# FeeM catalytic core minibinder: what each substitution did at the interface

The target is the catalytic core domain of the N-acyl amino acid synthase FeeM from Burkholderiales, and the binder is a 91-residue, four-helix minibinder.

Target sequence: MTSSFVREQAKPVERLPFTIKRVQSDEDMRKAVQIRHAAYSRHVPEFAKSLREPELSDYENDCVVLLAESKLDGSPLGSMRVQTNLGRQLSVEESVTLPDWLQGRRLAELSRLGVDGGRIGRLVKIALFKACFEYCENNRIDYLVLTGRTPVDRSYEQLLCVDVFEEKKTIPLQHVGNIPHRIMSFDIATGQERWEAANHPLLGFFRHTRHPDIDISKKTMPRPVRVPAAPRMPDQPRGNPFSFALA

Starting binder sequence: SEEEKAEFKKLVKRLEIKYALWLISQNERFAGEGEDFDEFGELAESVLRDLRKIIKSGDLDLMRKLLDKVDKEFPDDYFDEFFDFFDDFED

The predicted pose of the binder on its target:
């Protein structure tokens, strides 16, 4: 059946099994700290001991804490902190001097990324990156700065982030227990163009799909775009596979 | 019992994955047809409401029956290719 002519111009809408929001209450903060602590405990347990409670940075005006919550039971599925340099230097600058091409720029630093260890955590991580990009755009950020230990830095490579210093160089960072991290960047203004040039499989998710469950900014009117192929699902059952549970 | 509570929590996590897969399958179907999502939104909320009732009940036998049915319609390997795509984003 031919689609309505109006629908050729509408940006697709996708639902998620979770929501992403700004932490705005003590309950939100407890959930964000819970998932952060759990995630860090799996990989860096000694440092994670310091993450049992909120940090002072979680409450600073130049920081936002993002929280992903399950729609099923309200449990935390992921969290991320984004700090801008609009009021003070980035946390990474406690350990390094950023190169000249980043000096004087509007910067945001992604830190304290923690997601559920199961399969849902992968989708949550991608959705948190989308929320972070939206936050950066809303604040007119020039570059996102990302700090990652192995293997977290692989996610940043998949997003086409680049090393700020020598390729794959790691530097101990004071704000993460002096653990070696790669320091990487993402140019916000050219990100879509670079993903288009690479035929990036997540371009559609990040730029051409509306996700109302991610709500950290004002909504904009959908625009028509052609979306690159997303990962394909096999043939799927139709209807409500859960309906018999109510009998 | 503490064992039954632990099992129930584990089953809730499995149900979360199955609900996610169902949503993704419906999103792809509607996006490919270019249809209005109002009806899907209502269906998704109705399903969510029903699943929340089962979760709040704490009824282990009901949860087992639900997952047995859902596993037949969405076998665990049904969407392996989809999740393999996201392997580079593991924690």
């Amino acid at each position: 059946m031919t689609s309505s002519f109006v629908r050729e111009q509408a940006k697709p809408v996708e639902r998620l099994p979770f929501t992403i929001k700004r932490v705005q209450s003590d309950e939100d903060m407890r959930k964000a700290v819970q998932i952060r602590h759990a995630a860090y405990s799996r990989h860096v347990p000694e440092f994670a001991k310091s993450l049992r409670e909120p940090e002072l940075s979680d409450y600073e005006n130049d920081c936002v804490v993002l929280l992903a919550e399950s729609k099923l039971d309200g449990s935390p599925l992921g969290s991320m902190r984004v700090q801008t340099n609009l009021g003070r230097q980035l946390s990474v600058e406690e350990s390094v001097t950023l190169p000249d091409w980043l000096q004087g720029r509007r910067l945001a630093e992604l830190s304290r990324l923690g997601v559920d260890g199961g399969r849902i955590g992968r989708l949550v991580k991608i959705a948190l990156f989308k929320a972070c990009f939206e936050y950066c755009e809303n604040n007119r950020i020039d570059y996102l700065v990302l700090t990652g230990r192995t293997p977290v830095d692989r996610s940043y490579e998949q997003l086409l982030c680049v090393d700020v210093f020598e390729e794959k160089k790691t530097i101990p960072l004071q704000h993460v227990g002096n653990i070696p991290h790669r320091i990487m960047s993402f140019d916000i203004a050219t990100g879509q163009e670079r993903w288009e040039a690479a035929n990036h499989p997540l371009l559609g998710f990040f730029r051409h799909t509306r996700h109302p469950d991610i709500d950290i900014s004002k909504k904009t009117m959908p625009r028509p775009v052609r979306v690159p192929a997303a990962p394909r699902m096999p043939d799927q059952p139709r209807g409500n596979p859960f309906s018999f549970a109510l009998a | 019992s503490e064992e039954e509570k632990a099992e129930f929590k584990k089953l809730v996590k499995r149900l979360e994955i199955k609900y996610a897969l169902w949503l993704i399958s419906q999103n792809e179907r509607f996006a490919g047809e270019g249809e209005d999502f109002d009806e899907f939104g209502e269906l998704a909320e109705s399903v969510l409401r029903d699943l929340r009732k089962i979760i709040k009940s704490g009824d282990l036998d009901l949860m087992r029956k639900l997952l047995d049915k859902v596993d037949k319609e969405f076998p665990d390997d049904y969407f392996d290719e989809f999740f393999d795509f996201f392997d580079d984003f593991e924690d």

All structures and outcomes here are computed, not measured: they are what a structure prediction model expects, and real binding may differ.

The target site has two characters. One is a greasy patch built from P17, L72, P241, F242 and F244, with the acidic D73 and D116 close by. The other is strongly basic, with R119, R122, K125 and R154. In the starting model, binder helix 1 lay on the greasy patch through L15, Y19 and W22, helped by L48 and L51 from helix 2 and L66 and V70 from helix 3. The binder's acidic C-terminal end covered the basic part, where D80 paired with target R119, D87 and E90 with R122, and D88 with R154. Each trial below was built on the best design so far and compared with it.

## Trial 1: Y19F and E28L

Bottom line on Y19F with E28L: predicted binding was essentially unaffected, so the starting design stayed in place. Binder Y19, in helix 1, packed on target P17, L72 and F242, and F19 kept all three. E28, near the end of the same helix, lost its contact with target M233 when it became leucine. Position 19 probably tolerated the change because phenylalanine keeps the aromatic ring that these nonpolar neighbors pack against.

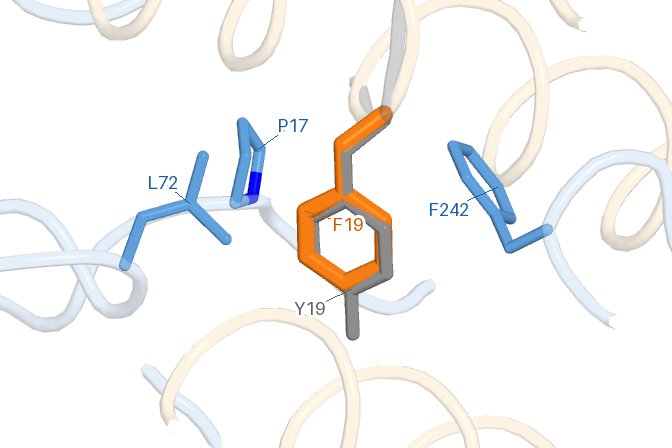
Close-up of Y19F, with the old side chain in gray, the new one in orange and target residues P17, L72 and F242 in blue. Each close-up shows one of several predicted models, with close polar atoms joined by dashes; the description keeps to bonds found in a majority of the models.

## Trial 2: Y19E and I54L

Y19E with I54L was a predicted loss for binding, and a large one; the starting design was kept. E19 still touched target P17 but no longer packed on L72 or F242. On helix 2, I54 had only grazed target A245, while L54 packed on F244. The pose also shifted, and binder L15 lost F242. A likely reason is that a charged glutamate is a poor match for the greasy L72 and F242, though the trial did not separate the two substitutions.

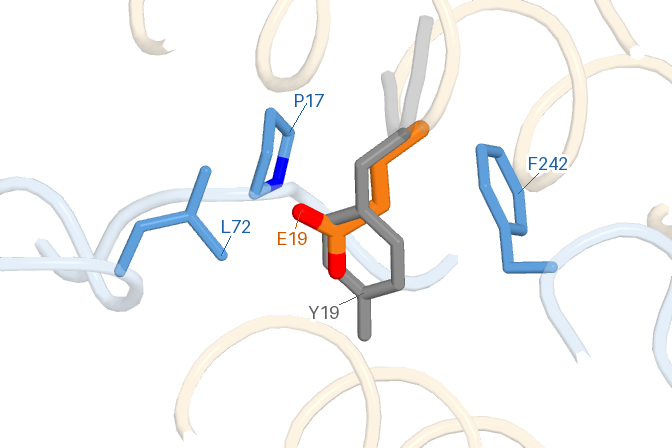
Close-up of Y19E beside target residues P17, L72 and F242.

## Trial 3: E33Y

Judged against the best design so far, E33Y was predicted to confer no real change in binding, and it was not carried forward. E33 sits in the loop between helices 1 and 2 and had no lasting contact with the target. Y33 packed on target A230 and M233, and nearby binder E35 formed a salt bridge with R210. The contacts don't explain why these additions brought no predicted gain.

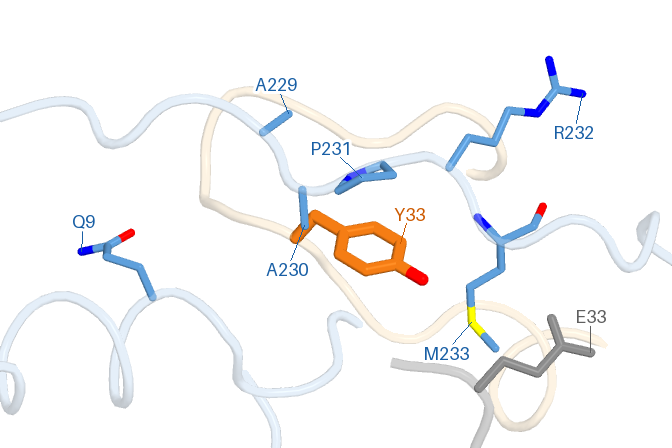
Close-up of E33Y, with the old binder laid onto the new pose and target residues Q9 and A229 to M233 drawn.

## Trial 4: D36E and F86Y

Now, when it comes to D36E with F86Y, predicted binding to the target stayed about where it was, and the starting design remained the reference. D36, at the start of helix 2, had no steady contact, and E36 only brushed target R232 and R238. In helix 4, Y86 kept the packing of F86 on target R122 and I126 and added L202. The pose shifted, costing backbone hydrogen bonds from binder F83 to R122 and from D88 to S155. Those gains and losses may have offset each other.

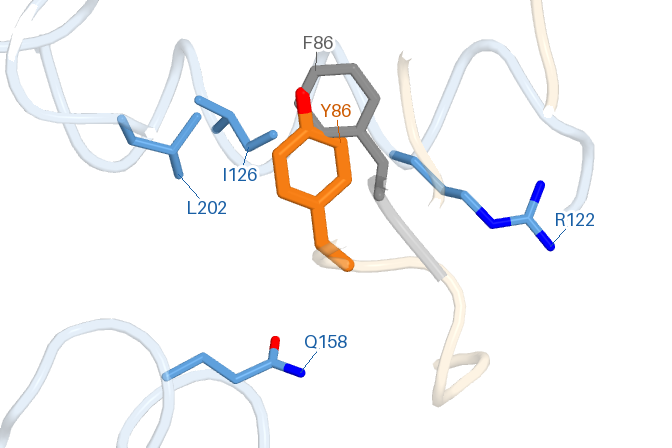
Close-up of F86Y with target residues R122, I126, Q158 and L202.

## Trial 5: F40Y and F83W

My annotation for F40Y with F83W: probably a better binder, so both were carried forward. The listed contacts hardly changed. In helix 2, Y40 packed on target R15 as F40 had. In helix 4, W83 still packed on R119, and its backbone still hydrogen-bonded to R122. The pose shifted somewhat, but the contacts don't explain the predicted gain, and the trial can't say which substitution mattered.

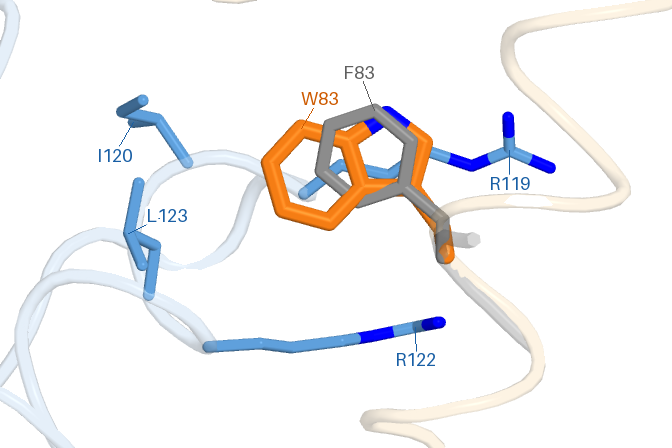
Close-up of F83W with target residues R119, I120, R122 and L123.

## Trial 6: K13R

Bottom line on K13R: improved predicted binding, and R13 joined the best design so far. K13, in helix 1, had formed a salt bridge with target D116. R13 paired with D73 instead, hydrogen-bonded to S70 and packed on L77. Neighboring V12 gained packing on L72, while W83 lost its backbone hydrogen bond to R122. This was a single substitution, so the gain belongs to it. The likely reason is that arginine keeps the positive charge while its larger, more polar end group can serve several partners at once.

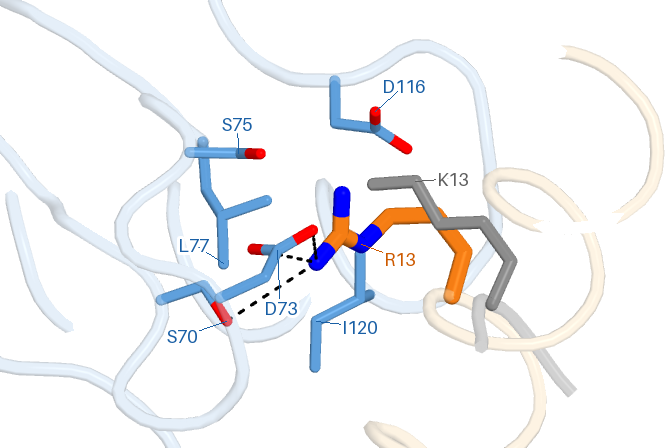
Close-up of K13R with target residues S70, D73, S75, L77, D116 and I120.

## Trial 7: R13N and F85W

R13N with F85W was a predicted loss for binding, and the best design so far kept R13 and F85. N13 had no steady contact with the target, so the salt bridge with D73, the hydrogen bond to S70 and the packing on L77 all went. V12 also lost its packing on L72 and D73. In helix 4, W85 packed on target P201 and L202 just as F85 had. Asparagine is shorter and uncharged, which probably left D73 without a partner, but the share owed to each substitution is unknown.

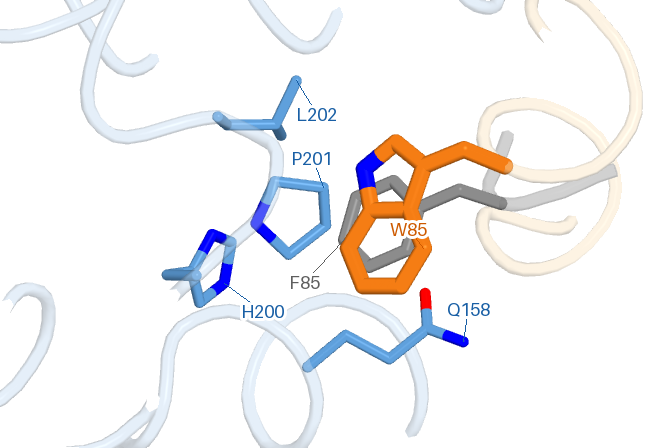
Close-up of F85W with target residues Q158, H200, P201 and L202.

## Trial 8: D36P and L48E

Judged against the best design so far, D36P with L48E was predicted to confer diminished binding to the target, and neither was kept. L48, in helix 2, packed on target K71 and L72. E48 formed a salt bridge with K71 but lost L72. P36 gave up a slight contact with R226, and binder R29 lost its hydrogen bond to the backbone of P237. One reading is that the new charge pair did not make up for the lost nonpolar packing, but D36P may have contributed.

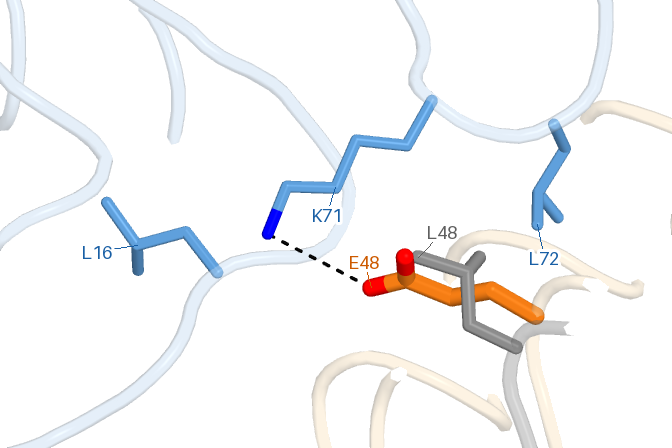
Close-up of L48E with target residues L16, K71 and L72.

## Trial 9: R13Y

Now, when it comes to R13Y, predicted binding to the target got much worse, and R13 stayed. Y13 kept a hydrogen bond to target S70, gained one to the backbone of P17, and packed on P17 and L72. It lost the salt bridge with D73 and the packing on L77, and the whole pose came out different. Tyrosine carries no positive charge to offer D73, which probably accounts for part of the drop.

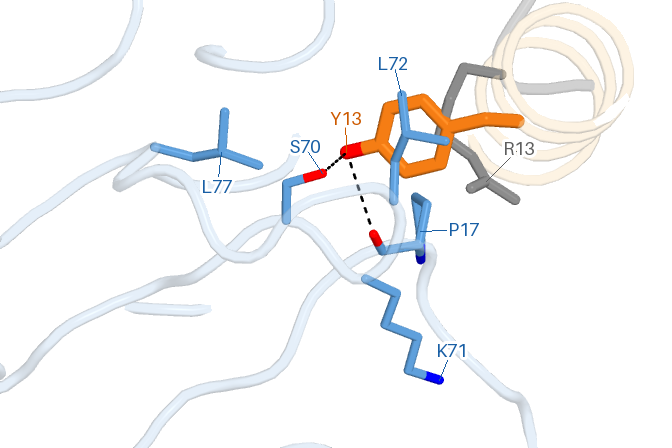
Close-up of R13Y, with the old binder laid onto the new pose and target residues P17, S70, K71, L72 and L77 drawn.

## Trial 10: N27S and F37E

Annotation for N27S with F37E: probably a better binder, and both were carried forward. N27, in helix 1, had hydrogen-bonded to target E14. S27 packed on E14 and hydrogen-bonded to the backbone of V13. F37, in helix 2, had packed on R232, whereas E37 packed on V13 and formed a salt bridge with R210. Two contacts elsewhere were lost, R29 to the backbone of P237 and the backbone of E90 to K125. Opposite charges meeting at R210 may explain the gain, but the two substitutions were not tested apart.

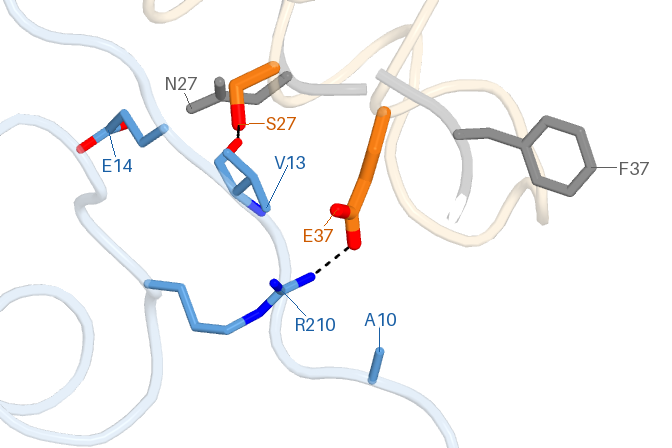
Close-up of F37E and N27S, with the old binder laid onto the new pose and target residues A10, V13, E14 and R210 drawn.

## Trial 11: F85V and D91Q

Bottom line on F85V with D91Q: predicted binding about the same, so the best design so far was unchanged. V85 kept its packing on target P201 but lost L202. At the C-terminus, D91 had only skimmed R42, H43 and P151, and Q91 did much the same with P151 and R154. With so little contact at stake there, losing that charge probably cost little.

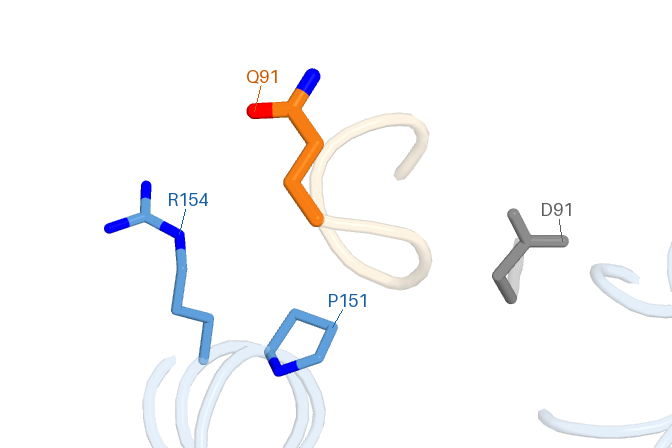
Close-up of D91Q, with the old binder laid onto the new pose and target residues P151 and R154 drawn.

## Trial 12: Y40V and D87P

Y40V with D87P was a predicted loss for binding, and Y40 and D87 stayed. By now Y40 packed on target V13, E14 and R15 and hydrogen-bonded to the backbone of R15; V40 had no steady contact. D87 had a salt bridge with R122, which P87 could not form, although D88 picked one up. The pose shifted, and R13 moved from S70 to S75 and D116. Valine is smaller and has no polar group, which probably explains the lost contacts at position 40, but the drop can't be assigned to one substitution.

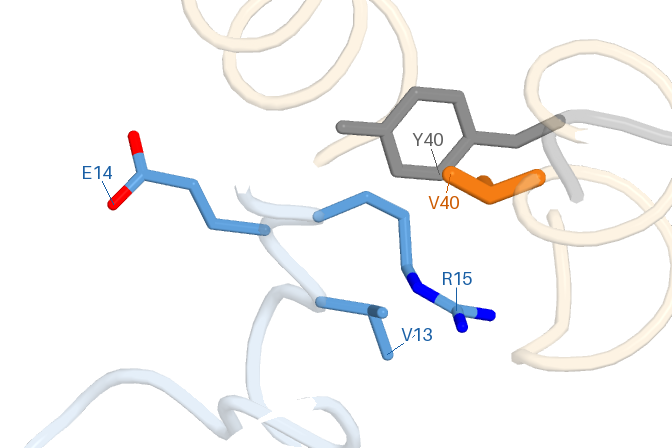
Close-up of Y40V with target residues V13, E14 and R15.

## Trial 13: I54L

Judged against the best design so far, I54L was predicted to confer no clear change in binding, and I54 was retained. I54, in helix 2, packed on target L246, and L54 only grazed it. Binder F89 also lost its backbone hydrogen bond to K125 and its packing on Q158. Isoleucine and leucine are alike in size and polarity, which fits the flat result, though the contacts alone would have suggested a small cost.

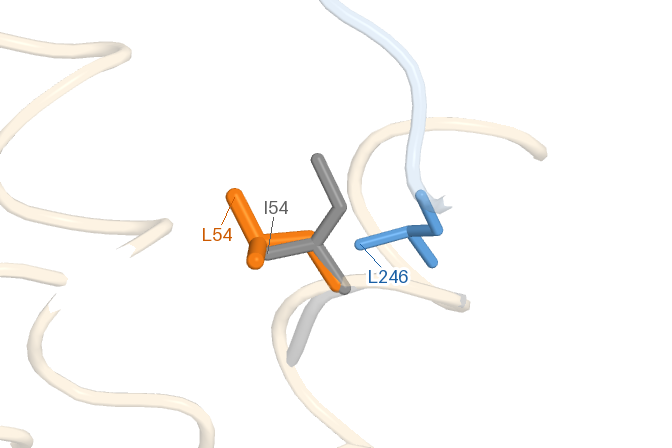
Close-up of I54L with target residue L246.

## Trial 14: Y19K and F85M

Now, when it comes to Y19K with F85M, predicted binding to the target got far worse, and both residues stayed as they were. The model did not settle on a reliable arrangement, so there are no new contacts to read. Before the change, Y19 packed on target P17, L72 and F242, and F85 on P201 and L202. A positive charge in place of Y19's ring is a likely problem in that greasy patch, but F85M can't be ruled out.

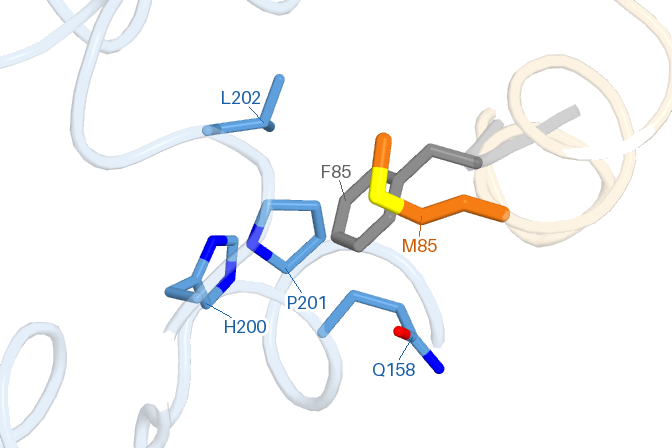
Close-up of F85M with target residues Q158, H200, P201 and L202.

## Trial 15: I24A and F89D

Annotation for I24A with F89D: probably a neutral change, and not carried forward. In helix 1, A24 only skimmed target E14, where I24 had packed. Near the C-terminus, D89 lost both the backbone hydrogen bond to K125 and the packing on Q158. Meanwhile R13 exchanged its S70 hydrogen bond for S75 and added a salt bridge with D116, and F82 packed on F205. These new contacts may have offset the losses.

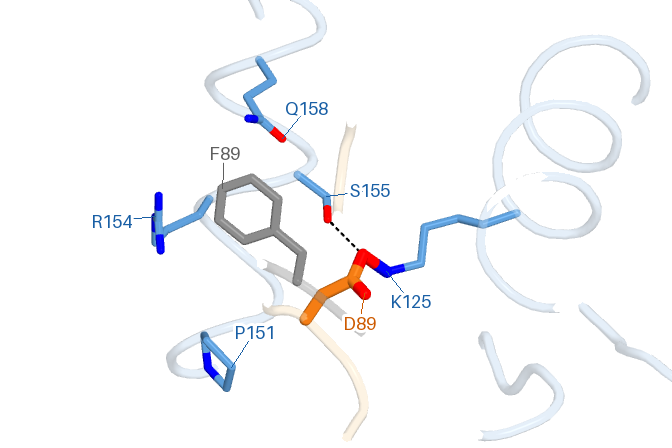
Close-up of F89D with target residues K125, P151, R154, S155 and Q158.

## Trial 16: S27V and V70I

Bottom line on S27V with V70I: much poorer predicted binding, so S27 and V70 were kept. Again the model gave no trustworthy placement, and the new contacts can't be read. S27 had hydrogen-bonded to the backbone of target V13 and packed on E14, while V70, in helix 3, packed on F242. Valine cannot make a side-chain hydrogen bond, which may have hurt at position 27, but V70I came along with it.

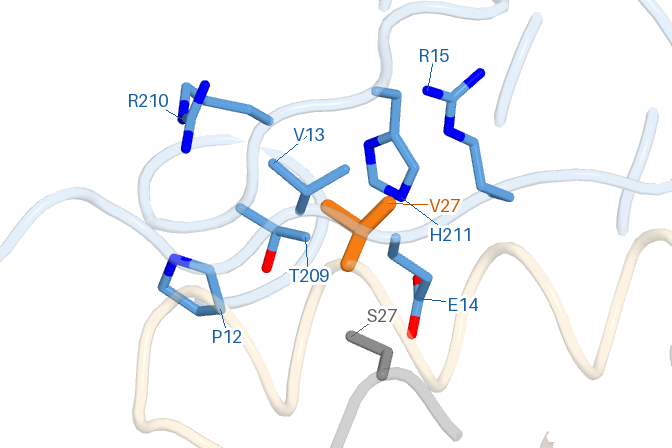
Close-up of S27V, with the variant laid onto the earlier design's pose and target residues P12 to R15 and T209 to H211 drawn.

## Trial 17: G41Y

G41Y looked binding-neutral in the prediction, and G41 stayed. G41, in helix 2, had barely met target R15, and Y41 packed on it. Y40 already packed on R15, so the extra ring may have added little that was new.

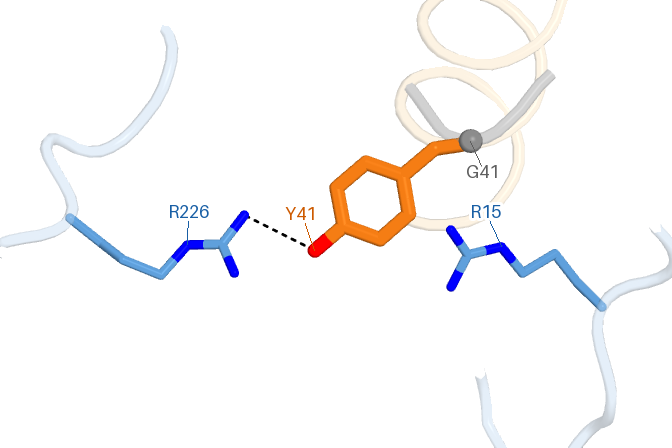
Close-up of G41Y with target residues R15 and R226.

## The design that came out ahead

The overall best was the design from trial 10, which carries K13R, N27S, F37E, F40Y and F83W. It was predicted to bind far better than the starting design.

Final binder sequence: SEEEKAEFKKLVRRLEIKYALWLISQSERFAGEGEDEDEYGELAESVLRDLRKIIKSGDLDLMRKLLDKVDKEFPDDYFDEFWDFFDDFED

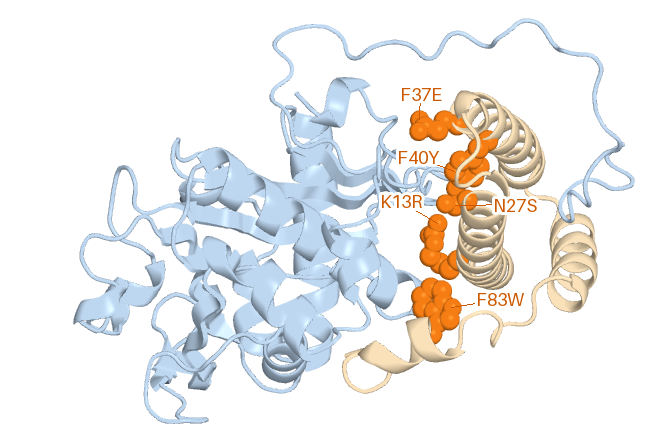
The whole final complex, with the target in pale blue, the binder in pale orange and the side chains that differ from the start as orange spheres.

## What this target wants from a binder

The predictions favor a nonpolar core on the patch around target L72 and F242, supplied by binder L15, Y19, W22, L48, L51 and V70. Position 19 wants an aromatic ring: phenylalanine passed, while glutamate and lysine each came with a large predicted loss, always alongside a second substitution. At position 48, leucine is the safer choice over glutamate, with the same caution.

Position 13 has the clearest lesson. Arginine, facing target D73, S70 and L77, beat lysine and far outdid tyrosine in single substitutions, and asparagine also fared worse in a pair. A long, positively charged side chain is favored there.

Around target V13 to R15, the favored set is S27, E37 and Y40, which offer small polar, acidic and aromatic polar side chains. Their evidence comes only from paired substitutions. Near target R122, the acidic D87 and E90 suit the basic surface.

Some positions looked forgiving. I54L and G41Y changed little on their own, and F85V and F89D changed little in pairs. What the predictions advise against is putting charge into the greasy patch or taking the positive charge away from position 13.